The target is a nuclear transport factor 2 family protein from Burkholderiales.

Target sequence: MSEISTKGRELYAALNSGDADALARLLRDDFSGCLSPGLPRGLGKTYGGLNAMMGEAWAVVDQLFDLDVEVDQLFEAGDMLIARGMYHGTAKQSGKAFRAAFAHFWHYDGTQFSQLQQITDTGLWRDAIE

Starting nanobody, numbered sequentially along the chain: QVQLVESGGGLVQAGGSLRLSCAASGFTLSGYNSYWYRQAPGKEREWVAAIKADNGRTRYADSVKGRFTISRDNAKNTVYLQMNSLKPEDTAVYYCNVARIIGGIREETYWGQGTQVTVSA

This is the structural model for those sequences.
Amino acid sequence: MSEISTKGRELYAALNSGDADALARLLRDDFSGCLSPGLPRGLGKTYGGLNAMMGEAWAVVDQLFDLDVEVDQLFEAGDMLIARGMYHGTAKQSGKAFRAAFAHFWHYDGTQFSQLQQITDTGLWRDAIE
Amino acid sequence: QVQLVESGGGLVQAGGSLRLSCAASGFTLSGYNSYWYRQAPGKEREWVAAIKADNGRTRYADSVKGRFTISRDNAKNTVYLQMNSLKPEDTAVYYCNVARIIGGIREETYWGQGTQVTVSA
């Protein structure tokens, strides 16, 4: 198993467990996260820096949704790791469950991940939260 | 040999109930998340219900919430779907799916062959 795939598996384990210390070791301080336009509550934008991604994106998602991220395939393309999978979520306020496909595009610098682009079915997220 | 076998389907009148079973052989179900899907003729397969291996948490599609209950009996190595207040719209082939998830990564997954449920008006 390649180093980027090994780090990717650690990354998803940290994301699913909410292990902030593991995330800080795996992600650069200047990390750039781009969440899908159309995600509810203004979440669908670019976050510059790890602190912004953790505090303004992932923390807010966790406040609104109870999520499990299930990756079904990891692909490598040079310095990029691509994860394809499914979000299984429940909107906390409505109690509505949803299942949304995703692709995550992670850039890896040889030591840490520097960027994420998330693509997902934002309509399913909006429908659940309402 | 690894196998999932669904049973309990059949013909039932609207408002009736059925219990589907998904029996696993050749592996231990307790380490796997379990899912039910269904597919009506000419339509795409759709997710219906899920139960997590680790904590037993359940989730349901909005169309079945309150009417269907997923459960698991590890001693019998079987997953169930209790279907109450059935509607003609529930007519479909129901499929059992299980997956072992490690750190968010699907490591192994299995599908059953399906069982037909037909709900008459």

All structures and outcomes here are computed by structure prediction rather than measured.

The first substitution, G103Y, lies in the binder's CDR3, where the glycine makes a backbone hydrogen bond with A13 in a target helix. Judged against the starting design, the variant's predicted hold on the target is far looser. No reliable complex emerges, perhaps because so close an approach leaves no room for a ring.

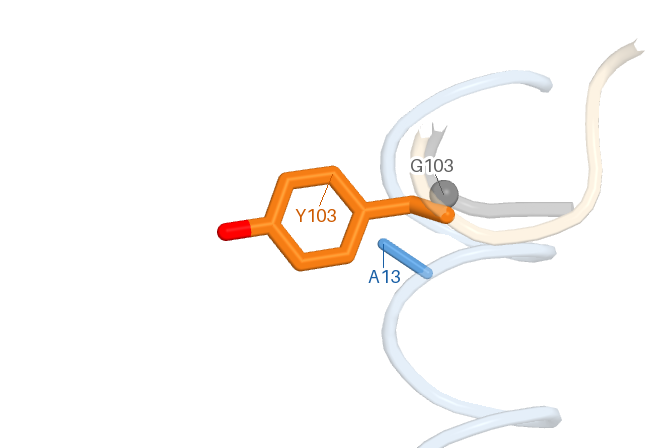
G103Y beside target A13, with the old side chain in gray, the new one in orange and target residues in blue. Only one of the repeated predictions is pictured each time, with dashes for its possible hydrogen bonds; some don't hold up in repeat predictions, and the text doesn't count them.

D54S changes a CDR2 aspartate that has no lasting contact with the target. The sequence containing it is predicted to bind more tightly and becomes the current lead. The serine makes no lasting contact either, although binder Y35 now rests against target R99. The contacts do not clearly explain the gain, but shedding a negative charge may help a loop that faces the target's acidic D66 and D68.

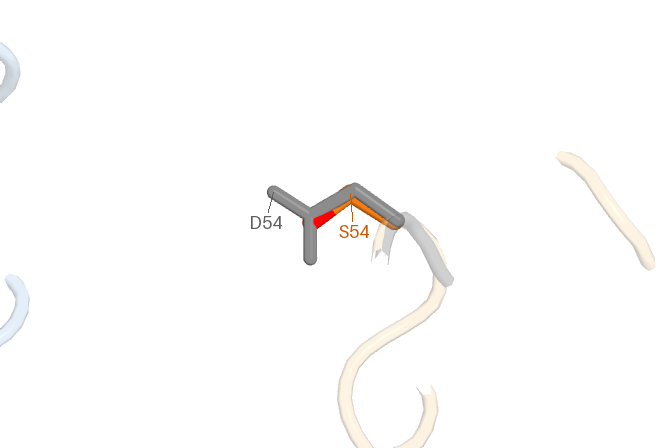
D54S, with no target residue near enough to be drawn.

I105V shortens a CDR3 side chain that nestles against target R9, Y12 and V71. With this substitution, predicted affinity falls sharply. Valine still reaches R9 and V71 but loses Y12, while packing against target R99 passes from binder Y35 to Y37. Isoleucine's extra carbon probably helps fill the hydrophobic space between helix and strand.

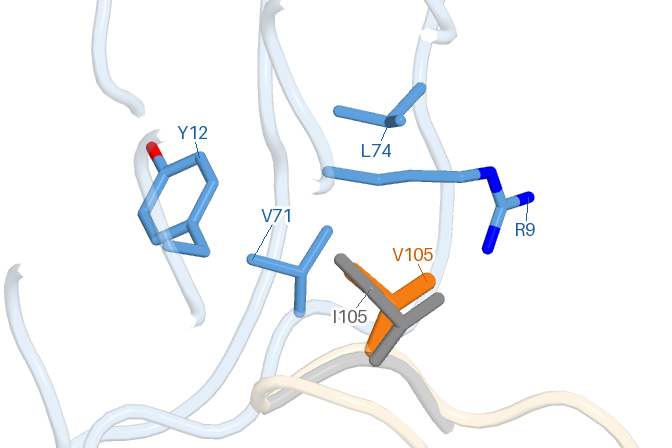
I105V among target R9, Y12, V71 and L74.

G104V adds a branched side chain to a CDR3 glycine whose backbone hydrogen-bonds to that of target V71. The predicted consequence for complex formation is a large loss. The variant has no dependable placement, suggesting that valine crowds the target or disfavors the backbone shape needed for this pairing.

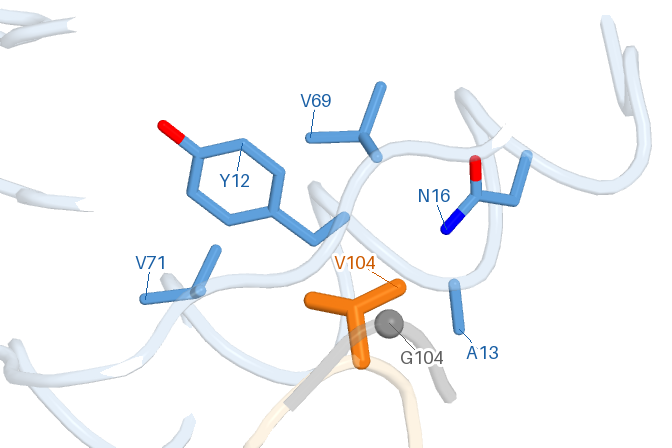
G104V with target Y12, A13, N16, V69 and V71.

G103D puts a small, charged side chain on the binder glycine that bonds to the backbone of target A13. According to the prediction, this variant binds far worse than the current lead. Its position on the target is unresolved. Since aspartate and tyrosine differ so much, the likely common problem is the loss of glycine's compactness or flexibility.

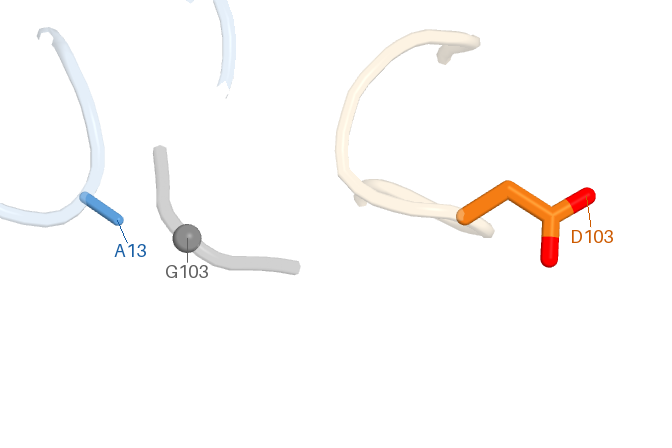
G103D near target A13, with the variant laid onto the earlier design's pose.

E107N replaces the CDR3 glutamate that forms a salt bridge with target R9. Compared with the current lead, the variant's modelled grip is much looser. No well-defined complex is found. Asparagine is shorter and neutral, so it presumably cannot replace the charge pairing.

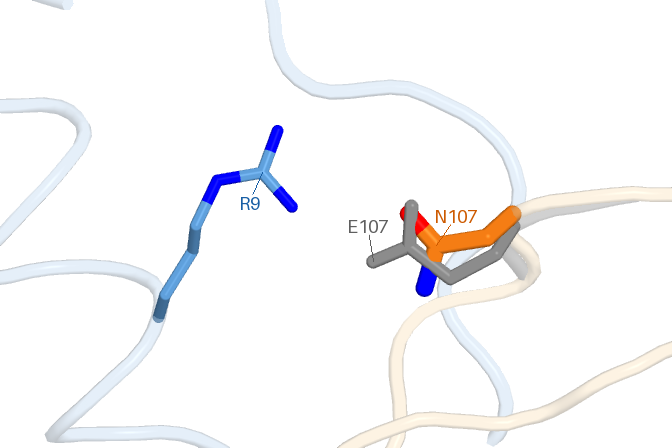
E107N beside target R9.

R59T alters a CDR2 arginine that forms salt bridges with target D66 and D68, hydrogen-bonds to T90 and the D66 backbone, and lies against H88, G89 and A97. The sequence containing it is expected to bind far more loosely. Threonine retains only the contact with A97, and binder Y35 loses its packing on target H88. The short, neutral side chain apparently cannot span the strands that arginine links.

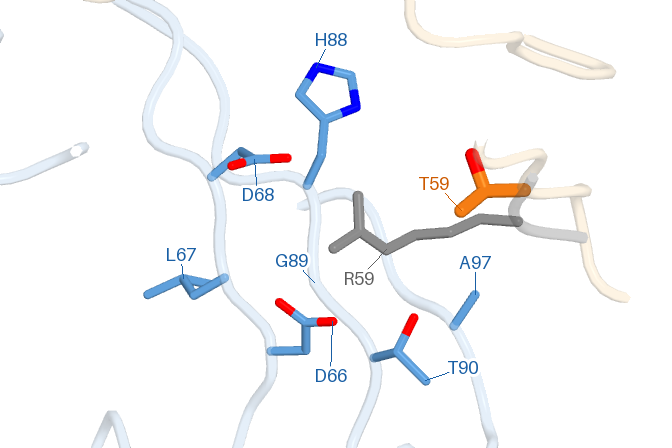
R59T with target D66, D68, H88, G89, T90 and A97.

Y35K changes a CDR1 tyrosine that hydrogen-bonds to target E70 and rests against H88 and R99. With lysine here, computed affinity drops steeply. No trustworthy arrangement results. Although lysine could in principle pair with E70, its positive charge may be unwelcome so near R99.

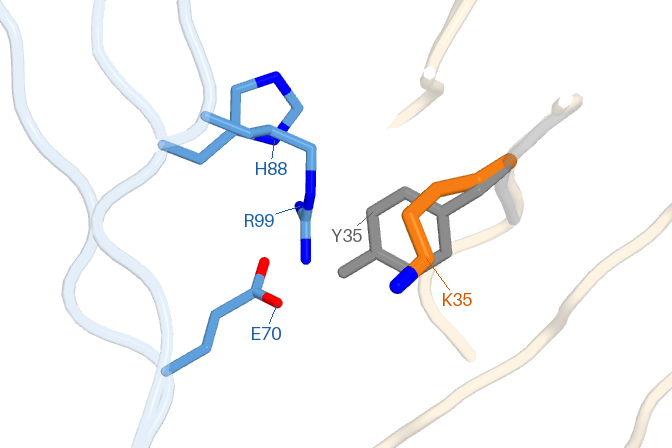
Y35K near target E70, H88 and R99, with the variant laid onto the earlier design's pose.

Y35Q exchanges the same tyrosine, in contact with target E70, H88 and R99, for a neutral amide. The predicted consequence for complex formation is little or no difference, and the current lead is kept. Glutamine gives up the tyrosine's contacts and instead hydrogen-bonds to R99, which may compensate. The ring therefore seems dispensable, pointing to charge as the trouble with lysine.

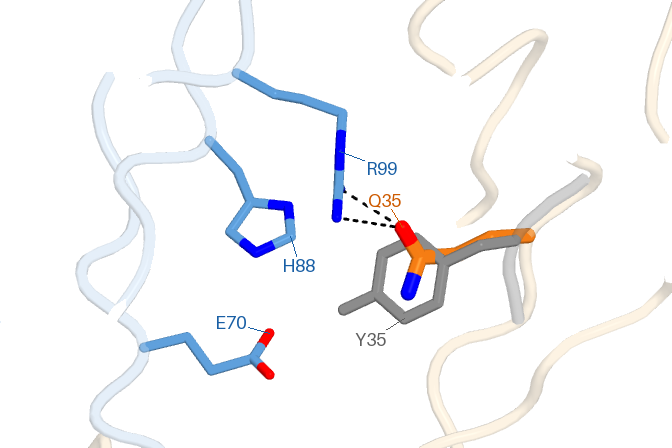
Y35Q with target E70, H88 and R99.

E107G removes the binder side chain that pairs with target R9. The prediction has this variant binding far worse than the current lead. As with asparagine, no convincing complex forms. Both replacements erase the negative charge, supporting the inference that the salt bridge helps anchor CDR3.

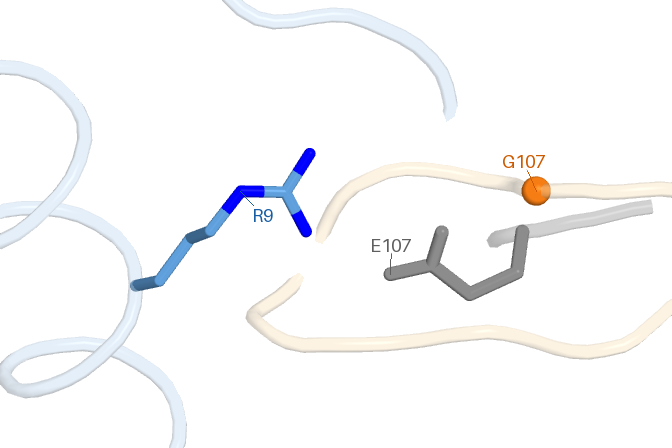
E107G near target R9, with the variant laid onto the earlier design's pose.

R59S places a small hydroxyl side chain where the binder's arginine reaches target D66, D68, H88, G89, T90 and A97. Judged against the current lead, its predicted hold is far weaker. The variant cannot be placed with confidence, probably because serine, like threonine, lacks both reach and charge.

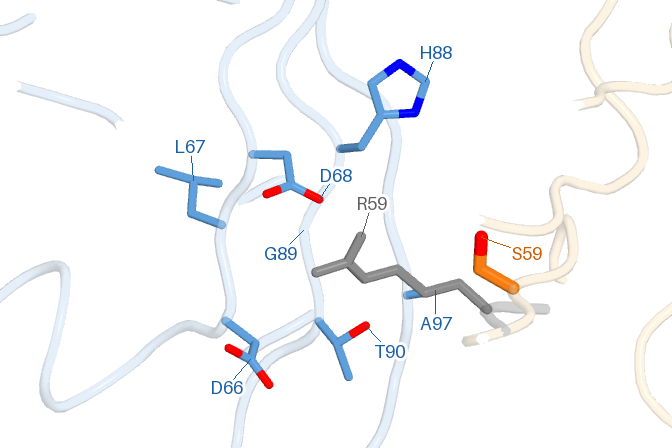
R59S with target D66, D68, H88, G89, T90 and A97.

R59N offers an amide in place of that arginine, with its salt bridges to target D66 and D68 and its packing around H88. This sequence is predicted to bind much more loosely. The binding geometry is again uncertain. The ability to hydrogen-bond seems insufficient here without a long, positively charged side chain.

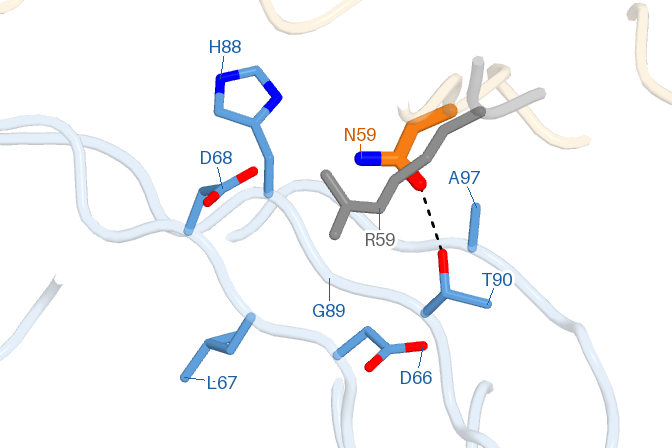
R59N with target D66, D68, H88, G89, T90 and A97.

I101Y enlarges a CDR3 residue that sits against target E70. With this substitution, predicted affinity rises greatly, and the variant, which also carries D54S, becomes the current lead. Tyrosine lies against E70 too, while binder R106 loses its salt bridge to that glutamate. The contacts alone do not account for the gain, though a broad ring with a polar tip may cover this partly charged surface better than isoleucine.

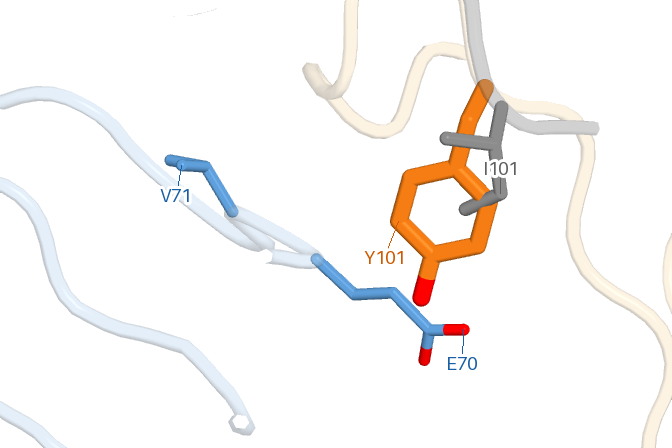
I101Y beside target E70 and V71.

R57D reverses the charge of a CDR2 arginine that forms salt bridges with target D66 and D68. The computed effect on complex formation is a heavy loss. No reliable binding mode remains, most likely because attraction to these aspartates has turned into repulsion.

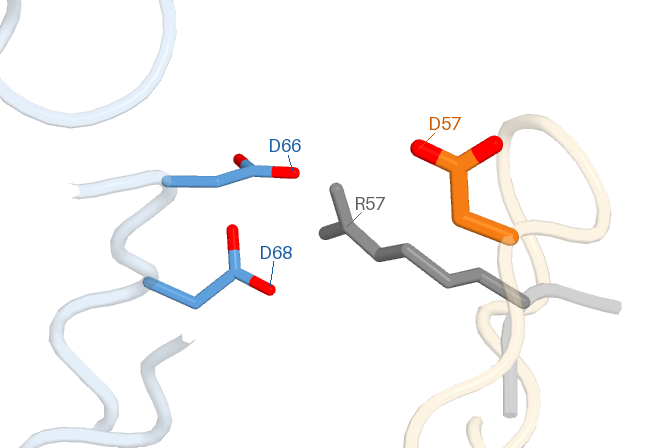
R57D with target D66 and D68.

R106N changes a CDR3 arginine that leans on target D72 and makes a backbone hydrogen bond with V71. According to the prediction, the variant binds far worse than the current lead. It finds no settled position on the target. Asparagine could supply the same backbone bond, so arginine's length or its positive charge beside D72 probably matters, even without the E70 salt bridge.

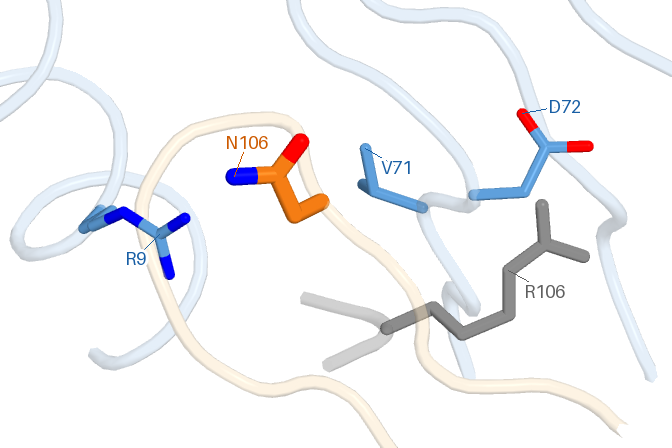
R106N near target R9, V71 and D72, with the variant laid onto the earlier design's pose.

G104L introduces leucine at the binder glycine that pairs with the backbone of target V71. Relative to the current lead, the variant's expected hold is far looser. No credible complex appears. Leucine branches farther from the backbone than valine, so valine's particular shape is unlikely to be the whole problem.

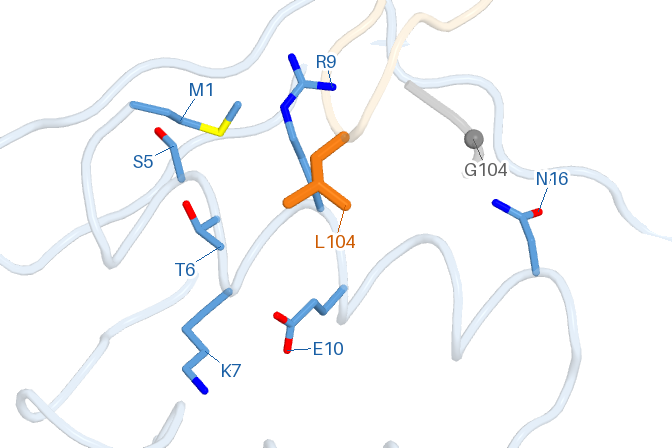
G104L laid onto the earlier design's pose, with target residues including S5, T6, R9, E10 and N16.

G104Y sets an aromatic ring at the same backbone contact with target V71. The sequence containing it is modelled as binding far more loosely. Its placement is uncertain, as with valine and leucine. Together these variants suggest that the loop needs glycine's small size or backbone freedom to lie along the target strand.

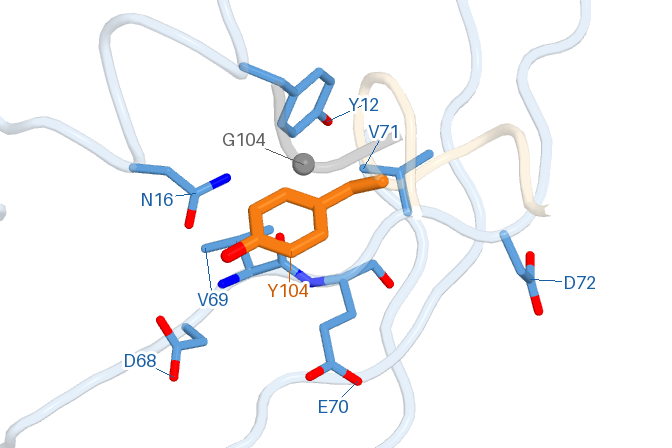
G104Y laid onto the earlier design's pose, with target residues including Y12, N16, V69, E70 and V71.

The best design overall carries D54S and I101Y. It has a confidently predicted interface and is expected to bind far better than the starting nanobody.

Final sequence: QVQLVESGGGLVQAGGSLRLSCAASGFTLSGYNSYWYRQAPGKEREWVAAIKASNGRTRYADSVKGRFTISRDNAKNTVYLQMNSLKPEDTAVYYCNVARYIGGIREETYWGQGTQVTVSA

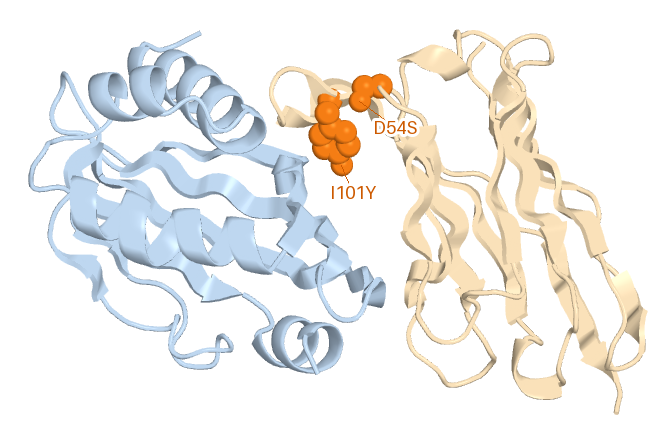
The final complex, with the target in pale blue, the binder in pale orange and the side chains that differ from the start as orange spheres.

Against this target, the predictions favor a CDR3 that fits closely between the helix bearing R9, Y12 and A13 and the strand bearing V71. In the binder, that means glycines at 103 and 104 for backbone hydrogen bonds, isoleucine at 105 to reach target Y12, arginine at 106 beside target D72, and glutamate at 107 to pair with target R9. Tyrosine is strongly preferred to isoleucine at 101, over target E70.

In CDR2, the predictions favor arginines at 57 and 59 facing the target's acidic D66 and D68, with serine rather than aspartate at 54. Binder position 35 accepts either tyrosine or glutamine. Binder Y37, W47, K52 and K65 also contact the target, but their preferences are untested. The changes to avoid, on this computed evidence, are adding side chains at 103 or 104, trimming 105 or 106, removing the charge at 59 or 107, reversing it at 57, and placing lysine at 35 near target R99.